Client: The target is an acyl-CoA thioesterase from Metabacillus: MLHESFVRTRYFESDVYGHINNVSFFIYLEQARVDFFADNNLHKNQEEWSFVVASAHCDYINQAYVNQNLVIRTYIDHIGRKSIKLKHQIMDQASEELIAEGEVVLVHFNFKTQLSEPLDEELVKKLSTYLA

The starting nanobody, numbered sequentially, is: QVQLQESGGGLVQAGGSLRLSCAASGRTSSIVAMAWFRQTPGKEREFVAAITLMQGMTLYADSVKGRLTISRGNAKNTVSLQMNVLKPDDTAVYYCAAFSRDRGDFVAYWGQGTQVTVSS

Computed backbone of the complex, before any changes:
């Protein structure tokens, strides 16, 4: 299953000569993760646990422009013992042209113990619906 | 609307340090990330560093990695850029940017800029 987040690029035009810069894509990918966790109730009490970014990477494939409607598709590439790897595809919403690809490793982190922890069975089951 | 105020620029000798600060005011509740860009005359504005305000994730341009550090300030919606081992090539106007999300749209707000000059 794929998760979708939608972005309009309207307000980045003032300093980019009509192009969307690489920093914008970095920000779009984080917001797609926030949306993914919210829609799946994966963003629980900050005093218990959260997914923490361990690494991130983005490949820029085609240009995006101001006033473009983008869709960001998220799926899970791998579910580890204490971590997950997400993949992101940024697409033009209308043409389905691939604009950028992202990859993020997230660690299951307990804020009380300050340690990473294994994913529980219920969490693994929920996340498995997004395995590609 | 969001207003950004940079501070901390100035003249410094090569190898020296400066700390830039930026504070956001106005409608700040939707700000999701803040960043520093820089521009030298005749060139396009160049990304320097960004930080997300919720997760604290940082991104750096390769040219500054290891020398410049972006961090969130003590005050809400404040960021700083610690600049160490400065080189003449770091001479530029440094702009603070804030990225805000409004119903799926991302809006960038820019400060007026602060001059950093690194002399040999």
């Amino acid at each position: 299953m794929l998760h979708e987040s939608f972005v309009r690029t309207r307000y980045f035009e003032s300093d980019v000569y009509g192009h969307i810069n690489n920093v914008s894509f970095f920000i779009y990918l984080e917001q797609a993760r926030v949306d993914f966790f919210a829609d799946n109730n994966l963003h629980k009490n900050q005093e218990e646990w959260s997914f923490v970014v361990a690494s991130a990477h983005c490949d820029y494939i085609n240009q995006a422009y101001v006033n473009q409607n983008l869709v960001i598709r998220t799926y899970i590439d791998h579910i580890g013992r204490k971590s997950i790897k997400l993949k992101h595809q940024i697409m033009d919403q209308a043409s389905e042209e691939l604009i950028a690809e992202g990859e993020v490793v997230l660690v299951h982190f307990n804020f009380k113990t300050q340690l990473s922890e294994p994913l529980d069975e219920e969490l693994v089951k929920k996340l498995s619906t997004y395995l590609a | 609307q969001v207003q950004l105020q940079e501070s901390g620029g100035g003249l410094v000798q090569a190898g020296g340090s400066l700390r830039l600060s930026c504070a956001a005011s106005g409608r700040t509740s939707s700000i999701v990330a803040m960043a520093w860009f820089r521009q030298t005359p005749g060139k396009e504005r160049e990304f320097v560093a960004a930080i997300t305000l919720m997760q604290g994730m940082t991104l750096y341009a390769d040219s500054v990695k290891g020398r410049l550090t972006i961090s969130r300030g003590n005050a809400k919606n404040t960021v700083s850029l610690q600049m160490n081992v400065l080189k003449p090539d770091d001479t530029a106007v440094y702009y603070c940017a804030a990225f805000s999300r409004d119903r799926g749209d991302f809006v960038a707000y820019w400060g007026q800029g602060t001059q950093v000059t690194v002399s040999s």

Consultant: All structures and outcomes here are computed predictions, untested by experiment.

Client: What happens with Asp105Tyr, Phe106Val and Ala108Val in the nanobody's CDR3?

Consultant: The starting design has no reliable docking position, so its contacts are unknown. Predicted binding is weaker, and this candidate's placement is uncertain too.

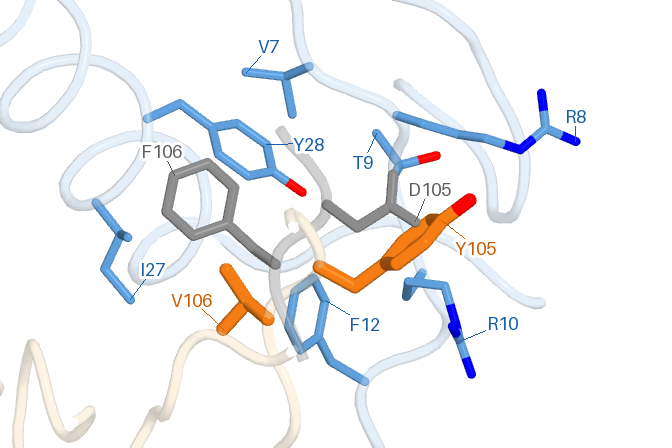
Phe106Val and Asp105Tyr (old side chains gray, new orange), with target residues in blue, including Arg10, Phe12 and Tyr28. Dashes in these pictures mark polar contacts in a single prediction; some don't hold up in repeat predictions, and the text doesn't count them.

Client: And Thr52Arg in CDR2, with Phe99Tyr and Arg101Gly in CDR3?

Consultant: That is a predicted loss, with no dependable structure to explain it.

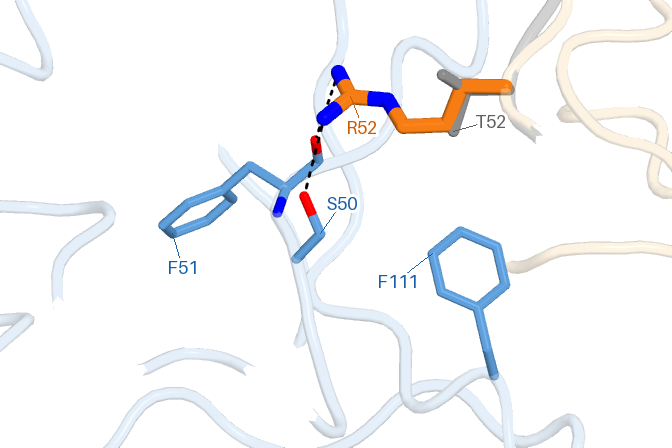
Thr52Arg, with the old binder overlaid on the new pose, near target Ser50, Phe51 and Phe111.

Client: What about Met57Leu and Thr58Val in CDR2, plus Arg101His?

Consultant: Predicted binding is weaker than at the start, and the docking remains unsettled.

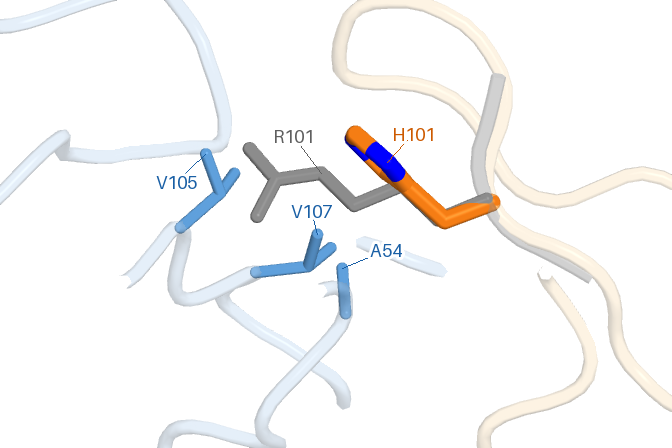
Arg101His, with the old binder overlaid on the new pose, near target Ala54, Val105 and Val107.

Client: Phe106Tyr alone?

Consultant: Adding that hydroxyl brings a predicted loss, without trustworthy contacts to interpret.

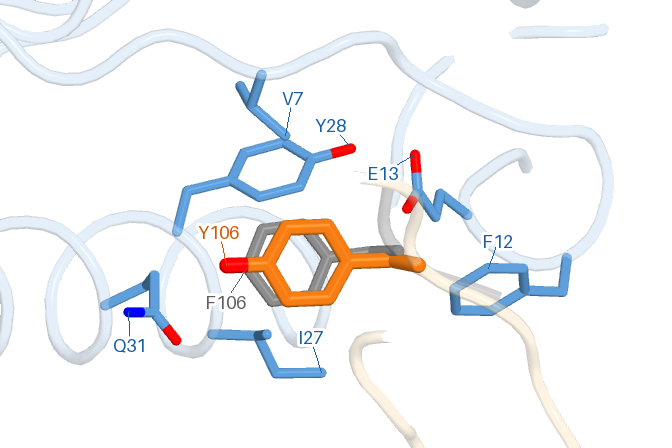
Phe106Tyr near target Phe12, Ile27 and Tyr28.

Client: Leu59Met, in CDR2?

Consultant: The more flexible side chain gives weaker predicted binding, and placement stays doubtful.

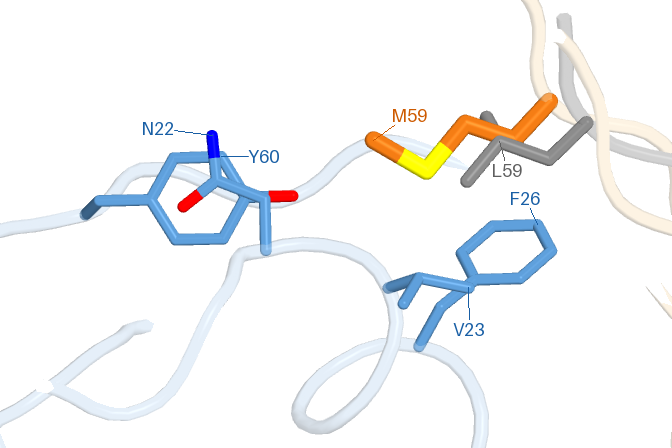
Leu59Met near target Val23 and Phe26.

Client: Ala33Phe, in CDR1?

Consultant: Swapping a methyl for a ring is a predicted loss, with the interface still undefined.

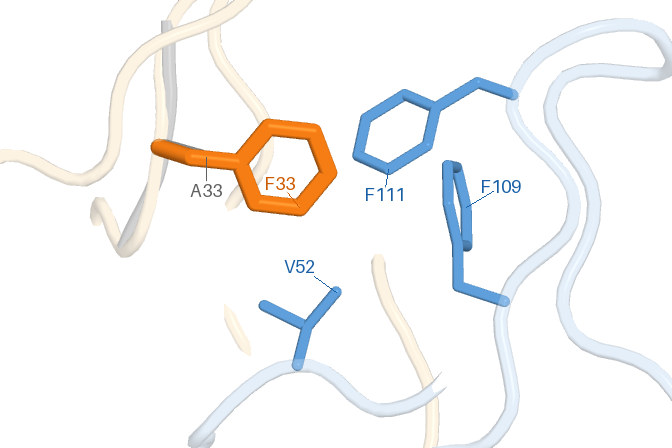
Ala33Phe, with the old binder overlaid on the new pose, near target Val52, Phe109 and Phe111.

Client: Phe106Lys with Val107Ala?

Consultant: Predicted binding weakens, and no credible pose shows why. The starting sequence remains the best design so far.

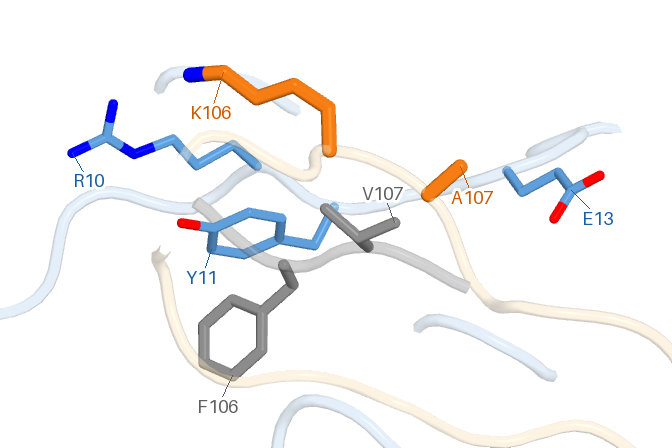
Phe106Lys and Val107Ala, with the old binder overlaid on the new pose, near target Arg10, Tyr11 and Glu13.

Client: Met54Phe, in CDR2?

Consultant: Met54 has no established contacts. The substitution is a predicted gain and is carried forward. A defined pose emerges, with Phe54 against target Val34 and its backbone hydrogen-bonded to target Glu30. The rigid ring may help seat the loop on that helix.

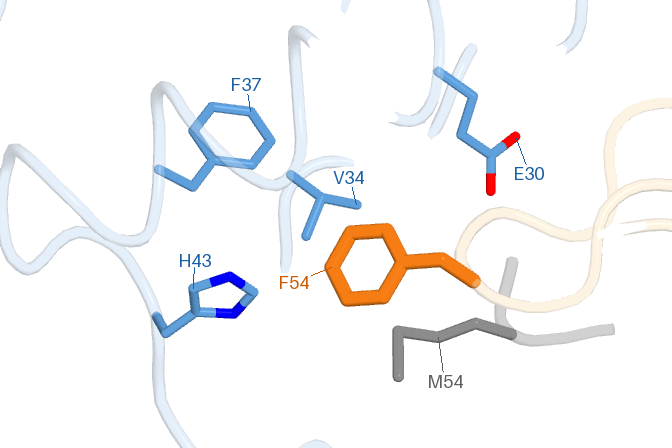
Met54Phe near target Glu30, Val34 and Phe37.

Client: What do Ala50Met and Gln55Met do in that loop?

Consultant: Ala50 only grazes target Val23. Gln55 contacts target Glu30 and Val53, hydrogen-bonding to Arg33 and, through its backbone, to Glu30. Predicted binding becomes much stronger, making this the best design so far.

Met50 reaches target Val23, Phe26 and Ile27. Met55 keeps the backbone bond and lies against target Glu30, Arg33, Phe37, Val53 and Leu106. Burying more hydrophobic surface probably outweighs losing the Arg33 hydrogen bond and a backbone bond between binder Gly104 and target Arg8, though neither substitution can be credited alone.

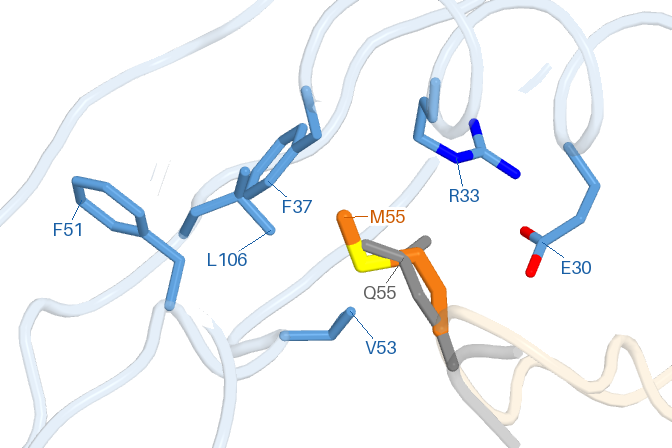
Gln55Met near target Arg33, Phe37, Val53 and Leu106.

Client: How about Thr52Ile, Phe54Gly and Gly56Phe?

Consultant: Thr52 hydrogen-bonds to target Glu30, which Gly56 just brushes. Phe54 contacts target Glu30, Arg33, Val34, Phe37 and Lys44. The predicted loss is large, and the pose becomes unreliable. Removing the hydroxyl, deleting the ring or crowding the glycine position could each contribute.

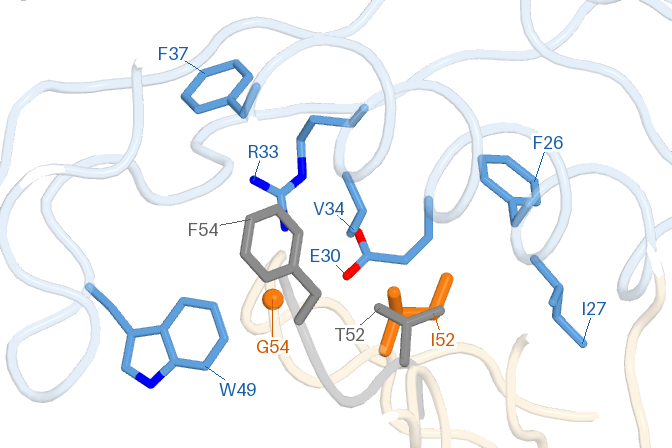
Phe54Gly and Thr52Ile near target Glu30, Val34 and Phe37.

Client: And Phe106Ile?

Consultant: Phe106 nestles among target Val7, Phe12, Ile27, Tyr28 and Gln31. Predicted binding is much weaker, and the nanobody no longer docks convincingly. Isoleucine is hydrophobic too, so this partly aromatic site probably needs the size and flatness of a ring.

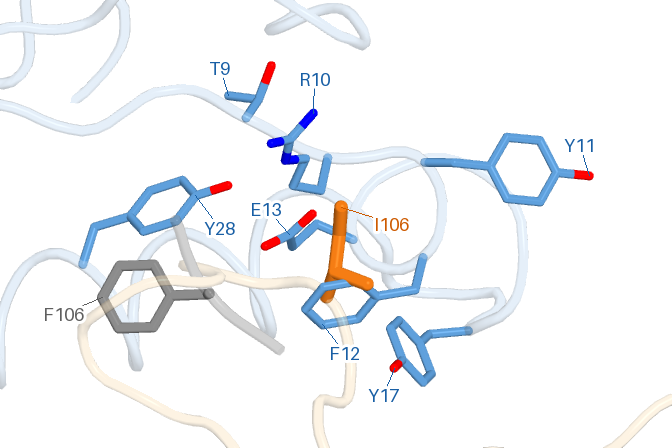
Phe106Ile, overlaid on the earlier design's pose, near target Arg10, Phe12 and Tyr28.

Client: What of Met50Ile, Arg101Leu and Asp105Ser?

Consultant: Met50 touches target Val23, Phe26 and Ile27. Arg101 rests on target Gln31 and hydrogen-bonds to the Phe6 backbone, while Asp105 forms a salt bridge with target Arg10. Together they give a predicted gain, and all are kept.

Ile50 retains target Phe26 and Ile27, and Leu101 retains Gln31. Ser105 lies against target Arg10 and hydrogen-bonds to the Arg8 backbone, while binder Gly104 regains its backbone bond to Arg8. That pairing may compensate for the lost salt bridge, but individual contributions are unclear.

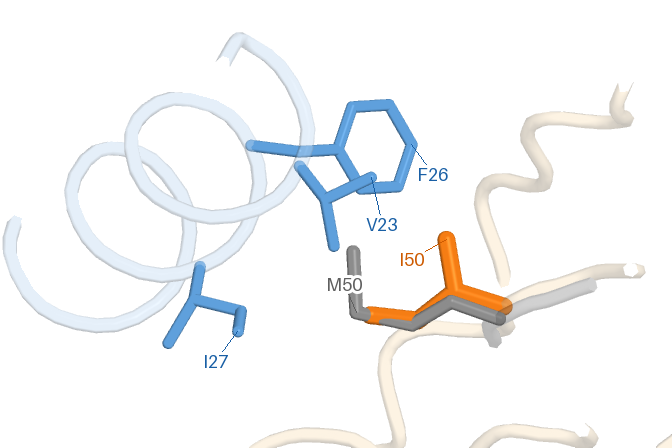
Met50Ile near target Val23, Phe26 and Ile27.

Client: Ser105His?

Consultant: Ser105 has those contacts with target Arg8 and Arg10. Predicted binding is weaker with histidine. It hydrogen-bonds to Arg10 but gives up the Arg8 bond, suggesting that a small side chain fits better beside this strand.

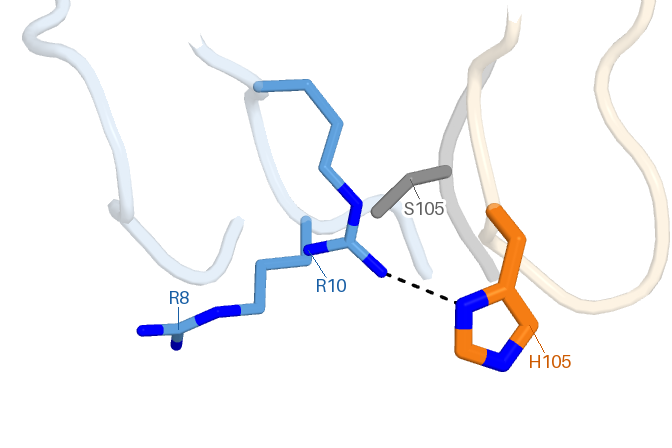
Ser105His near target Arg8 and Arg10.

Client: Phe54Tyr with Leu101Ile?

Consultant: Phe54 now covers target Glu30, Arg33, Val34, Phe37 and His43, and Leu101 touches Gln31. The pair produces a predicted loss. Tyr54 keeps the backbone bond to Glu30, but its packing shrinks to Val34 and Phe37. Ile101 adds target Val7 and Tyr28, while binder Ser105 loses its hold on target Arg8 and Arg10. Either the hydroxyl or the altered branching might disturb the fit.

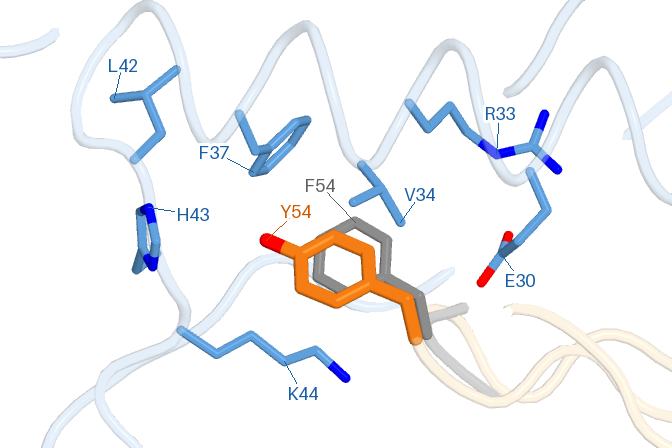
Phe54Tyr near target Arg33, Val34, Phe37 and His43.

Client: Val32Asn in CDR1, with Met57Leu and Phe99Val?

Consultant: Val32 skims target Ile27, Glu30 and Gln31; Met57 meets Phe26, Arg33 and Val53; Phe99 touches Phe12 and Ile27. Predicted binding is essentially unchanged, so these are not adopted.

Asn32 hydrogen-bonds to target Gln31 and the Ile27 backbone, Leu57 trades Arg33 for Ala56, and Val99 keeps the same partners. The new bonds may merely replace bonds to water, or gains and losses may cancel.

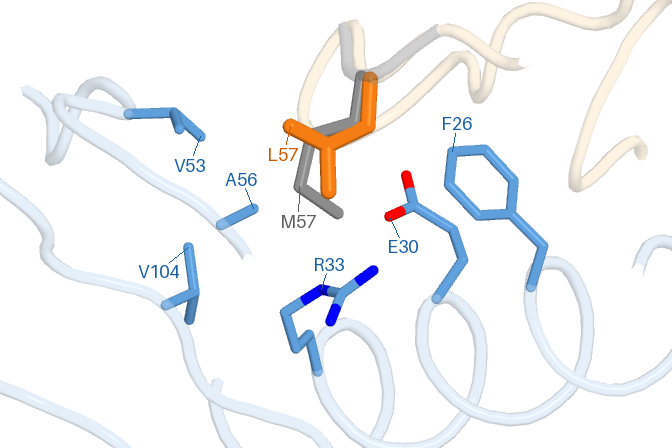
Met57Leu near target Phe26, Arg33, Val53 and Ala56.

Client: What if Leu101Arg restores the original residue?

Consultant: Leu101 leans on target Gln31. With arginine, predicted binding stays about level, and leucine is retained. Arg101 keeps that contact and recovers the hydrogen bond to the target's Phe6 backbone. This position seems tolerant, so the earlier gain more likely came from Ile50, Ser105 or both.

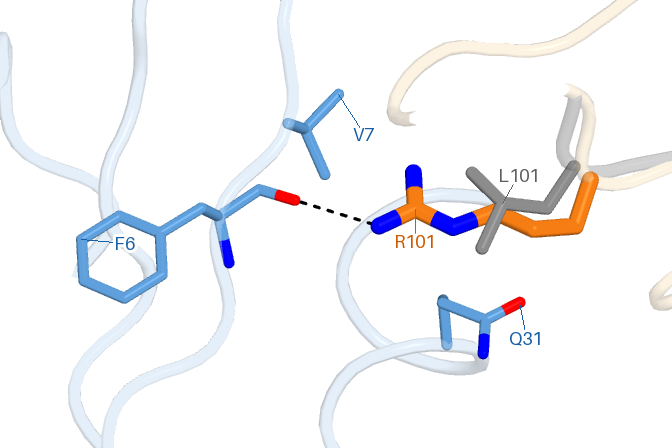
Leu101Arg near target Phe6, Val7 and Gln31.

Client: Phe54Pro with Asp102Gly?

Consultant: Phe54 spans the target helix and hydrogen-bonds to Glu30 through its backbone, while Asp102 hardly reaches target Arg10. The result is a predicted loss. Pro54 touches only Glu30 and Val34 and, lacking an amide hydrogen, loses the bond. Gly102 makes no lasting contact. Proline is the likelier cause, although glycine could also loosen CDR3.

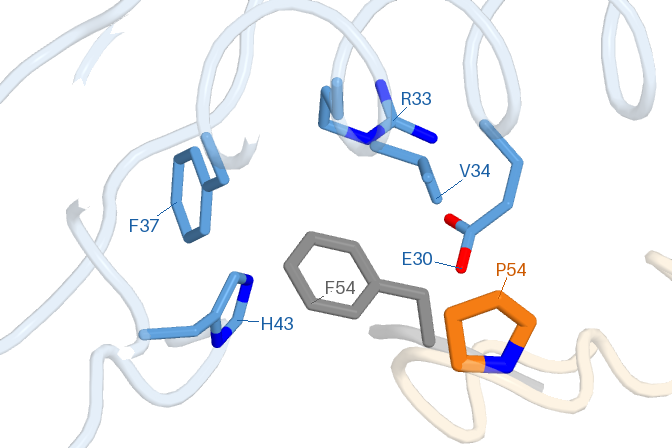
Phe54Pro near target Glu30, Arg33, Val34 and Phe37.

Client: Which design comes out best overall?

Consultant: The one carrying Ala50Ile, Met54Phe, Gln55Met, Arg101Leu and Asp105Ser. It has a confidently modelled interface and much stronger predicted binding than the start: QVQLQESGGGLVQAGGSLRLSCAASGRTSSIVAMAWFRQTPGKEREFVAIITLFMGMTLYADSVKGRLTISRGNAKNTVSLQMNVLKPDDTAVYYCAAFSLDRGSFVAYWGQGTQVTVSS

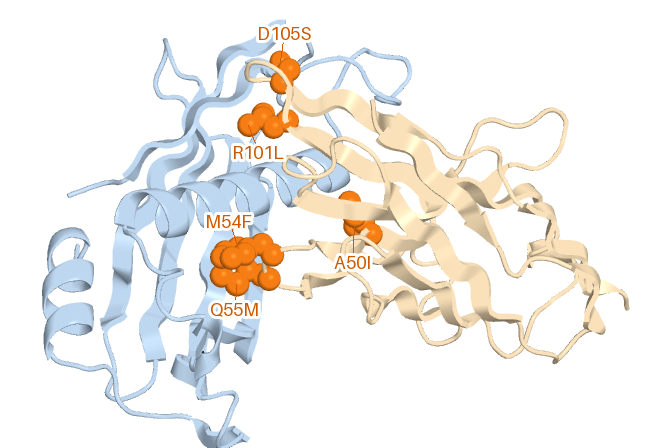
The final complex, with the target pale blue, the binder pale orange and side chains that differ from the start as orange spheres.

Client: What does this target want from a binder?

Consultant: The predictions favor hydrophobic coverage of its helical surface from Val23 to Phe37, secured by hydrogen bonds. In CDR2, that means Phe54 over target Val34 and Phe37, Met55 reaching target Val53 and Leu106, and isoleucine or methionine at binder position 50 against target Phe26 and Ile27. Binder Phe47, Met57 and Leu59 extend that coverage. Target Glu30 is the polar anchor, bonding to binder Thr52 and the backbones of Phe54 and Met55.

In CDR3, they favor Phe106 among target Phe12, Ile27 and Tyr28, and a small polar Ser105 that, with Gly104, bonds to the target's Arg8 backbone. Binder position 101 accepts leucine or arginine, and positions 32, 57 and 99 appear to have some latitude.

The predictions argue against isoleucine at binder position 106 and histidine at 105. Replacing Phe54 with glycine, proline or tyrosine also looks risky, though each came with other substitutions. Extra hydrogen bonds do not guarantee a predicted gain, so preserve the aromatic packing and backbone pairing first.